# Side-chain changes in a minibinder against dolichyl-phosphate beta-D-mannosyltransferase

Target, dolichyl-phosphate beta-D-mannosyltransferase: MPAGTSTTATDPTGLLSGGSATVSRGISSVRRLGGRLVKVTVVVPTYDERENLPVAVERLTALPVADLHILVVDDNSPDGTGEVADKLAAERPSAVGVLHRTEKDGLGRAYIAGITRALDEGADVIIQMDADLSHPAEVIPAMLEKLETSGAGVVLGSRYVEGGSTAAEWKWYRKALSAWANFYVNLILRLGVKDSTAGFKAWKAETLRAIDVASIHSNGYSFQVEMNYRTIRKGITIAEVPIRFEERTKGASKMSLAVQLESALMPWKLLFGRKL

Starting minibinder: QYKFLLNPKKAIFAHKTLYALEEAYEKNPTPEVERLFRRFFRAVRTGDREGLEEVYREVRRLL

Folding the sequences together gives this model.
Amino acid sequence: MPAGTSTTATDPTGLLSGGSATVSRGISSVRRLGGRLVKVTVVVPTYDERENLPVAVERLTALPVADLHILVVDDNSPDGTGEVADKLAAERPSAVGVLHRTEKDGLGRAYIAGITRALDEGADVIIQMDADLSHPAEVIPAMLEKLETSGAGVVLGSRYVEGGSTAAEWKWYRKALSAWANFYVNLILRLGVKDSTAGFKAWKAETLRAIDVASIHSNGYSFQVEMNYRTIRKGITIAEVPIRFEERTKGASKMSLAVQLESALMPWKLLFGRKL
Amino acid sequence: QYKFLLNPKKAIFAHKTLYALEEAYEKNPTPEVERLFRRFFRAVRTGDREGLEEVYREVRRLL
């Protein structure tokens, strides 16, 4: 009770005032502006992830991040994932929310719905995280710190910066294909980032408003690249932190030839899309 | 270097060739397919259009 009486702690210049309130200072030291706690919402799209979703939520709730909210977006999973999500929300109503969509319409649509709701609910930072356990939740504190200290509008979890990795069991040609796709997108769009197709990101809410996320029609890898491209077009900095990507969870292990050929066209469509 | 990829039609052909190489290697991972991968990357880096077309024809024969 007395620890909540640090009235001078609301002053940014007074944040370092000495005192026995060291425990509360540790939490309040992550605030961004105006002396209030930064609201962080993790948007977790899911489809047929009934077994992985509880694990993902548990990992997120265990993080040392103040005012963290989890928004599960279920695309009407036939396997009961939506019911699992409702149970998780009922168990932690102040930390877990659920958005039920009526049909599966692509990962990009699910992210836009979740991001829009998180913005409407007043999130200051919005994190994209897939439900399949491929994204290391333990990196989130580092992403938030980087977002605060770098001046960037978005921080990517990157496989390809120093300290990052792809799955160790990948054969050399799969590593080459992945590096090729990333290199090609960067060559055409001039993004200046090491991992342009990654889906693990921490956004300032203001960046997401600036790029007009709701107007993005692309899905899959194109969605992730388009968000990054719009960010660069706005003159907003992108930063990266290293992650280790886990191969054993669902990934891009199987792509049809049509999807692969469309990937060649996507950067060109983005480059010229403003002219229409 | 890599200016080849700045032409959309050439970039599409390069992607088509690369994914054919992936399919051939998954079907039968031989030293021949590995050499085709190396020839592919060299051809793209240097802008060797004929070399790239040769790689595509050879990998199609293996499929």

All structures and binding effects described here were predicted by computer, and none was measured.

## E26S

Following E26S, the binder was predicted to hold the target about as tightly as the baseline, which was the starting design. The change replaced a negatively charged glutamate in the binder's first helix with a small, neutral serine. Neither version could be placed reliably on the target, so there were no contacts to compare, and Glu26 stayed.

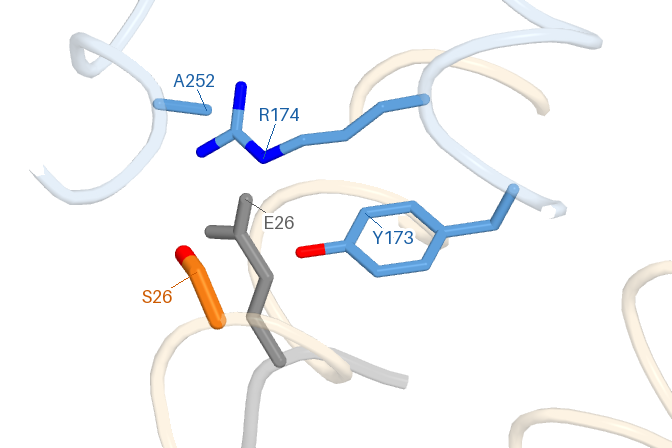
E26S near target Tyr173, Arg174 and Ala252, with the old side chain in gray, the new one in orange and target residues in blue. The close-ups each come from a single predicted structure, whose polar contacts are dashed; the text follows the consensus of the predictions, so the two can differ.

## Y19H

The Y19H mutant was predicted to bind less tightly than the baseline. Histidine kept a ring at this first-helix position, but a smaller and more polar one. Less nonpolar surface may have been the cost, although both complexes were too uncertain to show it. Tyr19 was retained.

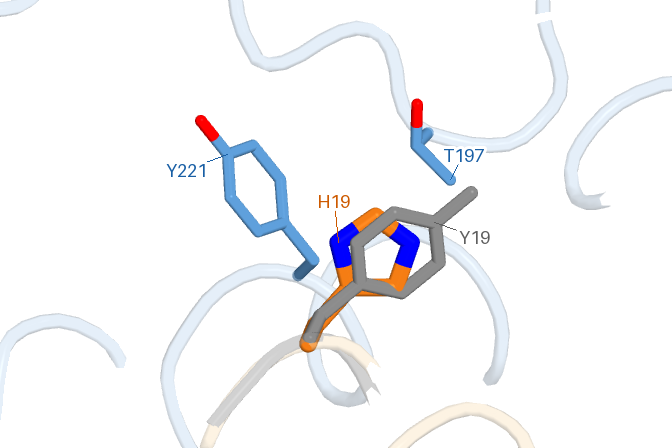
Y19H with target Thr197 and Tyr221, the old binder laid onto the new pose.

## E34K

With E34K, binding was expected to stay level with the baseline. Reversing this charge in the binder's second helix left its position on the target as uncertain as before, and the change was not adopted.

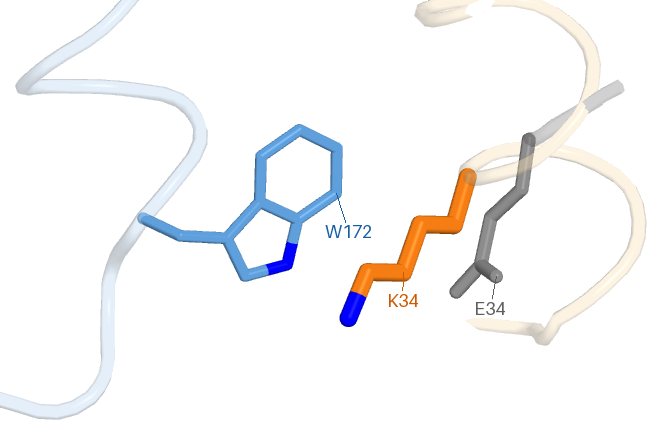
E34K with target Trp172.

## L6M and V44Y

Predicted affinity decreased following L6M and V44Y together. The first put a flexible methionine in the loop preceding the binder's first helix, and the second put a bulky aromatic ring in its second helix. No dependable complex emerged, and either change could have been responsible. Both were dropped.

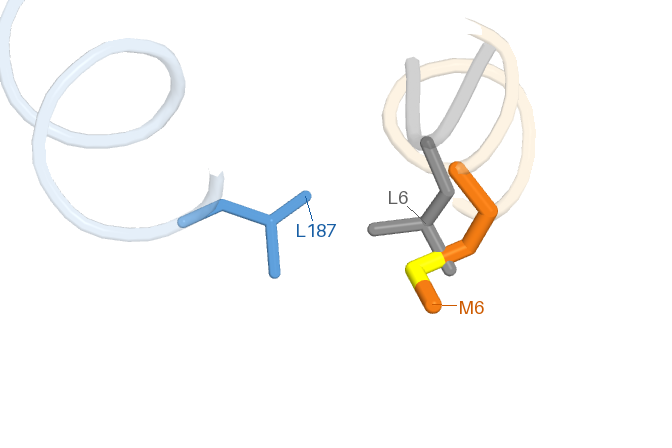
L6M with target Leu187, the old binder laid onto the new pose.

## N7H

After N7H, the binder was predicted to bind about as well as the baseline. Both side chains are polar and can form hydrogen bonds, but neither had identifiable target partners from this loop position just before the first helix. Asn7 remained.

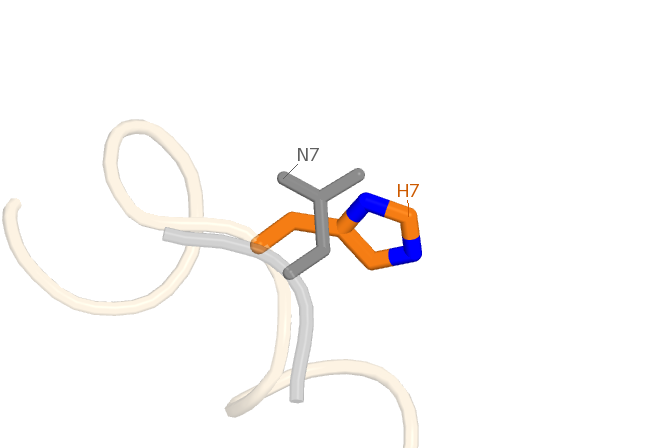
N7H, with no target residue close enough to be drawn.

## L18N

The L18N mutant formed a weaker predicted complex than the baseline. Asparagine is close to leucine in size, but it is polar and less inclined to form a helix. Either property could have hurt the binder's first helix, though the binding arrangement remained unresolved. Leu18 was kept.

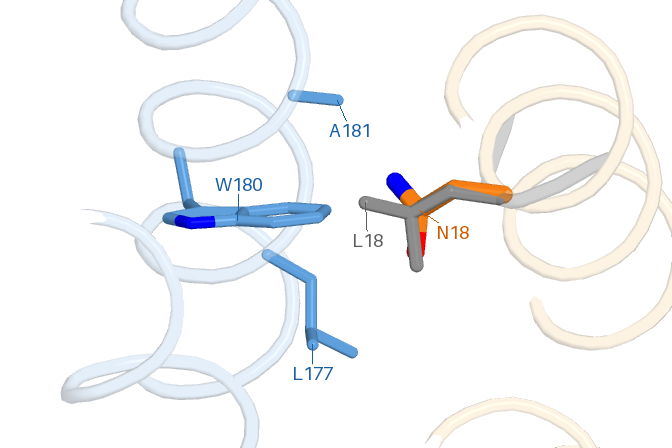
L18N with target Leu177, Trp180 and Ala181, the old binder laid onto the new pose.

## H15Q

Once H15Q was introduced, binding was expected to decrease relative to the baseline. Glutamine preserved hydrogen-bonding ability in the first helix while giving up histidine's flat ring. This suggested that polarity alone was not enough, though no trustworthy contacts supported that reading. His15 stayed.

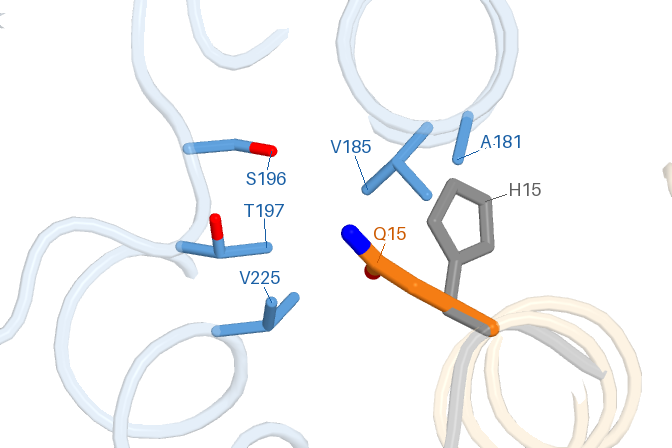
H15Q with target Ala181, Val185, Ser196, Thr197 and Val225, the old binder laid onto the new pose.

## P8F

Computed affinity fell following P8F. The change replaced a rigid proline at the start of the binder's first helix with a large aromatic residue. Proline often suits the beginning of a helix, so the loss may have been structural, but neither version was docked reliably. Pro8 was retained.

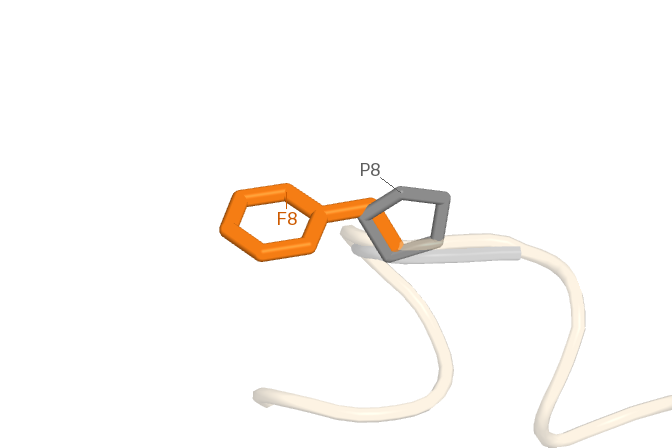
P8F, with the old binder laid onto the new pose and no target residue close enough to be drawn.

## Y19L

Following Y19L, the binder was predicted to bind less tightly than the baseline. Leucine is hydrophobic and favors helices, yet like histidine it failed to replace Tyr19. The binder may have needed tyrosine's length, large ring or hydroxyl, which the uncertain complexes could not distinguish. The starting design remained the baseline.

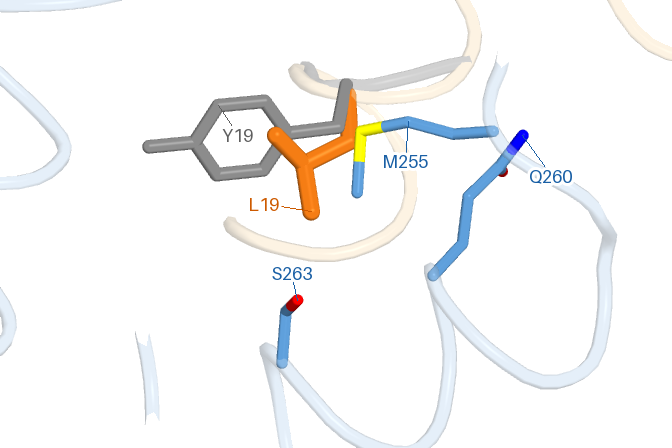
Y19L with target Met255, Gln260 and Ser263, the old binder laid onto the new pose.

## K10P

The K10P mutant was predicted to bind more tightly, and it became the baseline. The binder now had a credible position on the target, but Pro10 itself made no consistent contact, so direct interactions did not explain the gain.

Position 10 lay in the opening turn of the first helix, where proline's lack of a backbone NH costs little. Its ring may have stiffened this end of the binder and helped present neighboring side chains.

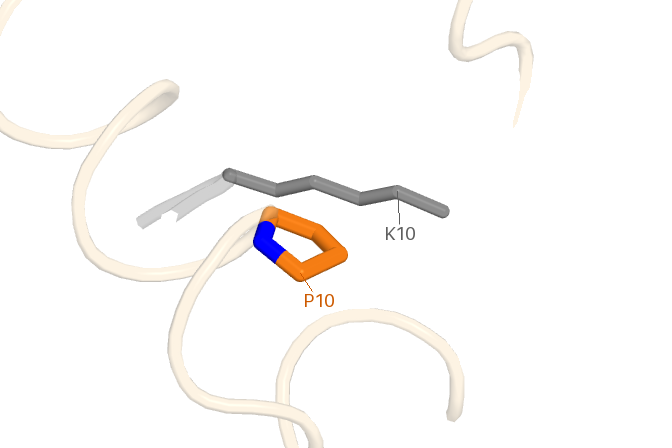
K10P, with no target residue close enough to be drawn.

## E22K

With E22K, binding was expected to drop sharply relative to the baseline. Glu22, in the binder's first helix, had rested against target Tyr173 and Leu177. With lysine there, the complex was no longer well defined. A long, positively charged chain may have fitted poorly against this aromatic and aliphatic patch. Glu22 was kept.

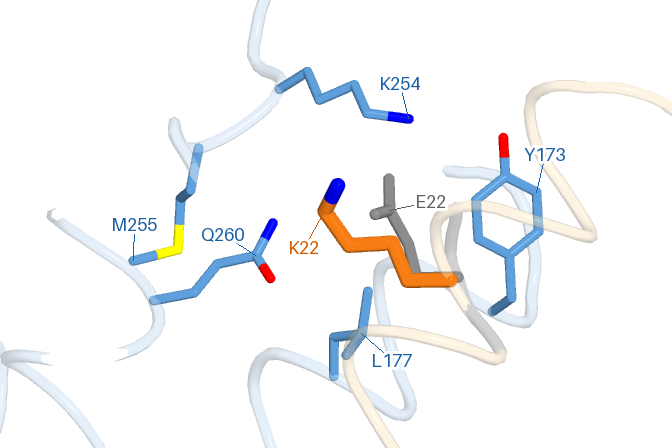
E22K with target Tyr173, Leu177, Lys254, Met255 and Gln260, the mutant laid onto the earlier design's pose.

## E22H

Predicted affinity increased greatly following E22H. His22 preserved the contacts that glutamate had made with target Tyr173 and Leu177, and it also reached target Ser253.

A flat, mostly neutral ring plausibly suited the tyrosine and leucine better than either charged chain, while remaining polar enough to sit beside a serine. The contrast with lysine suggested that removing the negative charge was not sufficient. This mutant, carrying K10P and E22H, became the baseline.

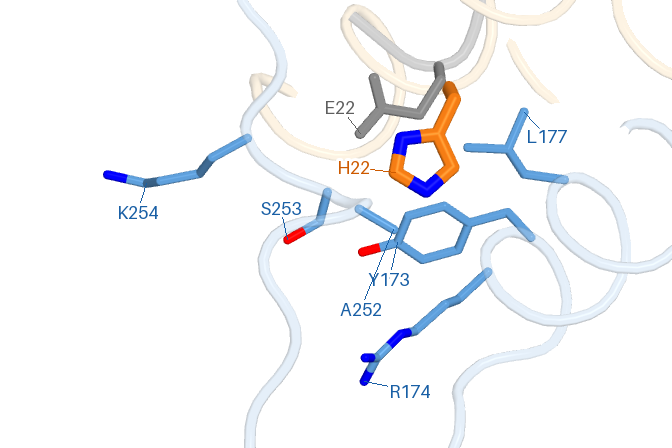
E22H with target Tyr173, Arg174, Leu177, Ala252, Ser253 and Lys254.

## Y2E and F37Y

After Y2E and F37Y together, the binder was predicted to bind far less tightly than the baseline. Tyr2, in the binder's opening loop, had touched target Phe183, while Phe37, in its second helix, had lain against target Trp172 and Tyr173. The mutant could not be positioned with confidence.

Glutamate put a charge in place of one aromatic contact, and tyrosine added a hydroxyl to the other. Either could have disturbed the packing, and the effects could not be separated. Neither change was carried forward.

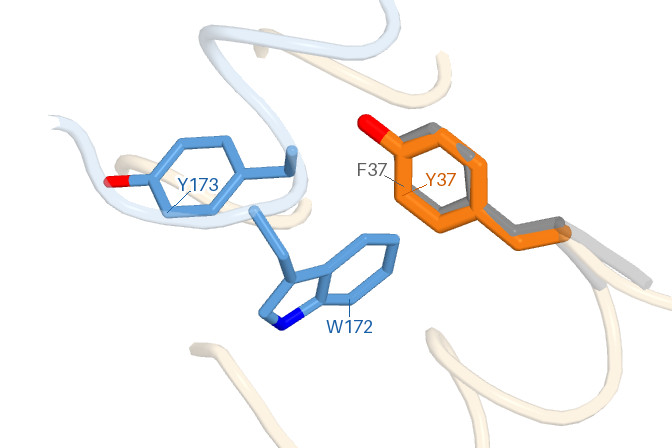
F37Y with target Trp172 and Tyr173, the mutant laid onto the earlier design's pose.

## F40H

The F40H mutant gave a much weaker predicted complex than the baseline. Phe40, in the binder's second helix, had pressed against target Trp180, and the mutant lost its well-defined placement. Histidine's smaller, more polar ring was probably a poor substitute beside the broad surface of tryptophan. The ring that suited position 22 did not suit this site, and Phe40 stayed.

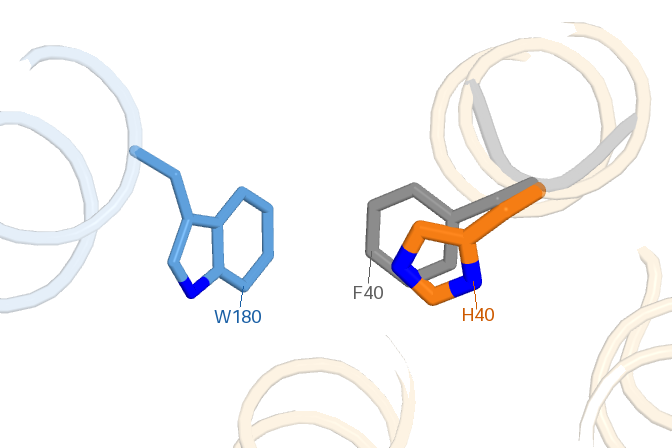
F40H with target Trp180, the mutant laid onto the earlier design's pose.

## L5W

Once L5W was introduced, binding was expected to decrease steeply. From the binder's opening loop, Leu5 had nestled against target Trp180, Phe183 and Leu187. Tryptophan is also hydrophobic, but its rigid double ring may have been too large for that space, and no reliable complex was found. Leu5 was retained.

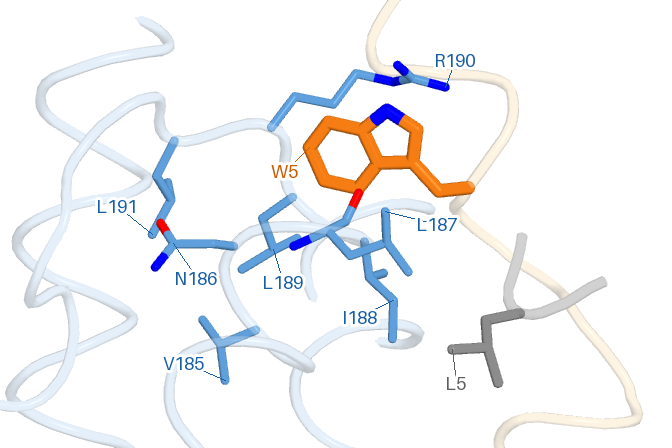
L5W with target residues Val185 through Leu191, the mutant laid onto the earlier design's pose.

## H15I

Computed affinity fell far below the baseline following H15I. The binder's His15 had formed hydrogen bonds to target Trp180 and Ser263 and fitted against Tyr184, Ser263 and Ala264. With isoleucine, the binding arrangement became uncertain.

Isoleucine's branched side chain cannot form hydrogen bonds. Glutamine can, but it had also fallen short in the starting design, so the site probably favored polar atoms held in the geometry of a ring. His15 was kept.

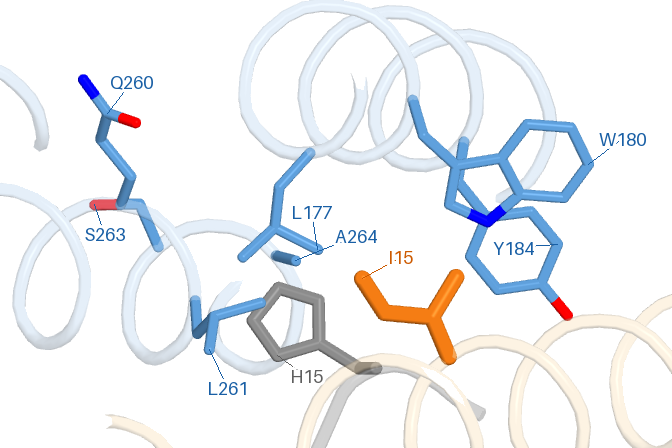
H15I with target Leu177, Trp180, Tyr184, Gln260, Leu261, Ser263 and Ala264.

## F41L

Following F41L, the binder was predicted to bind much less tightly than the baseline. Phe41, in its second helix, had covered target Ala176, whereas leucine made no lasting target contact. The binder's Val44 also lost its contact with target Trp180.

A small target residue such as alanine can leave space that takes a large side chain to fill. The shorter leucine apparently could not do so, and the loss at Val44 suggested that the helix had shifted. Phe41 stayed.

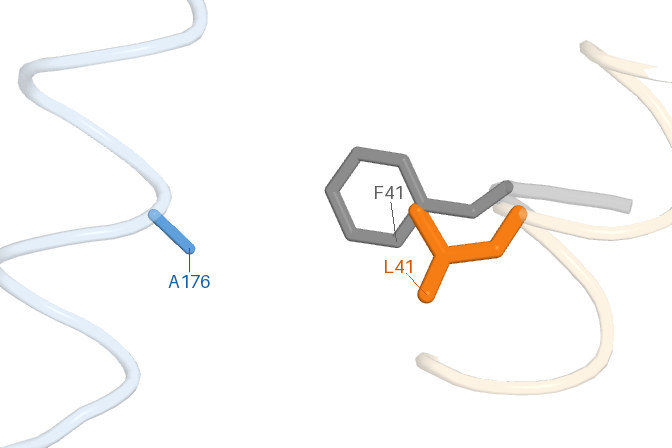
F41L with target Ala176.

## K16L and R60L

The mutant combining K16L and R60L was predicted to bind more tightly, and it became the baseline. Lys16, in the binder's first helix, had made no consistent target contact, while Leu16 settled against target Gln260, Leu261 and Ala264. Position 60, in the third helix, had no persistent target partner as either arginine or leucine.

Leucine at 16 plausibly extended the interface over a largely nonpolar patch. Because the changes were tested only together, however, neither could be given the credit, and an indirect effect of R60L remained possible.

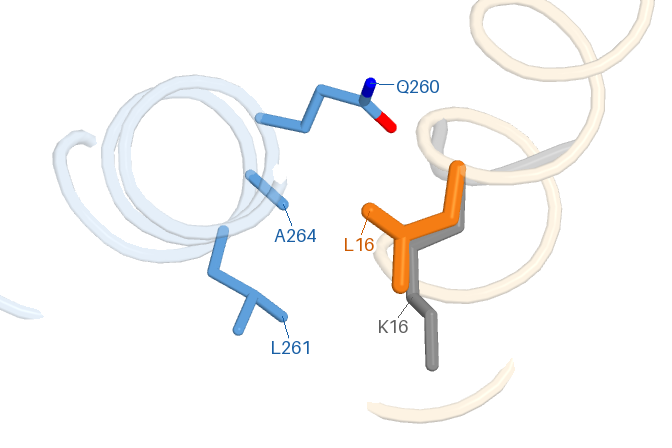
K16L with target Gln260, Leu261 and Ala264.

## The final design

The best design carried K10P, K16L, E22H and R60L. Its predicted binding was far stronger than that of the starting design, and its interface was modelled with confidence.

Final sequence: QYKFLLNPKPAIFAHLTLYALHEAYEKNPTPEVERLFRRFFRAVRTGDREGLEEVYREVLRLL

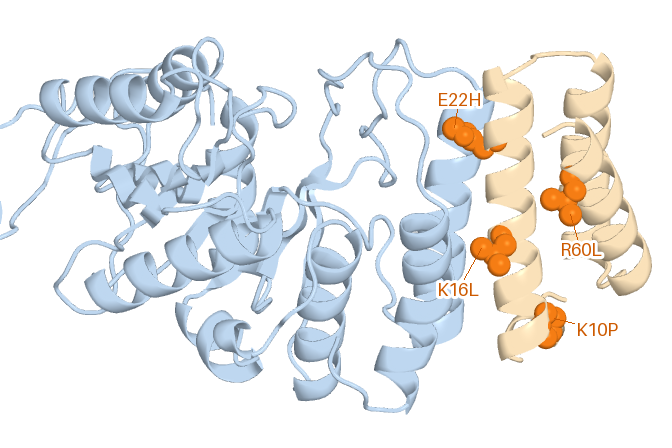
The whole final complex, with the target in pale blue, the binder in pale orange and the side chains that differ from the start as orange spheres.

## What the predictions favored against this target

The predictions favored a binder that covered a mostly hydrophobic, helical surface rich in aromatic residues. Target Trp180 was central, surrounded by binder Leu5, Ala14, Leu18, Phe40 and Val44. Binder His15 supplied a polar anchor within that surface, hydrogen bonding to target Trp180 and Ser263.

Toward one end, rings were favored. Binder His22 met target Tyr173, Arg174 and Leu177 in the final model, Tyr25 and Phe37 lay against target Trp172 and Tyr173, and Phe41 covered target Ala176. Binder Tyr19 spanned target Leu177, Met255 and Gln260. Binder Glu26 hydrogen bonded to target Tyr173, although replacing it had made little difference before the complex was well defined.

Elsewhere, nonpolar contacts dominated. Binder Tyr2, Leu5 and Leu6 together covered target Phe183 and Leu187, while Pro8, Ala11, Ile12 and Leu16 lined the target surface around Leu261, Ala264, Leu265 and Trp268. Proline was also favored at binder position 10, possibly for backbone shape.

The predictions argued against lysine at binder position 22, more polar replacements at 18 and 40, extra bulk at 5, smaller side chains at 19 and 41, and the loss of Pro8 or His15. They favored side chains matched to each patch in size and shape, with hydrophobicity alone proving a poor guide.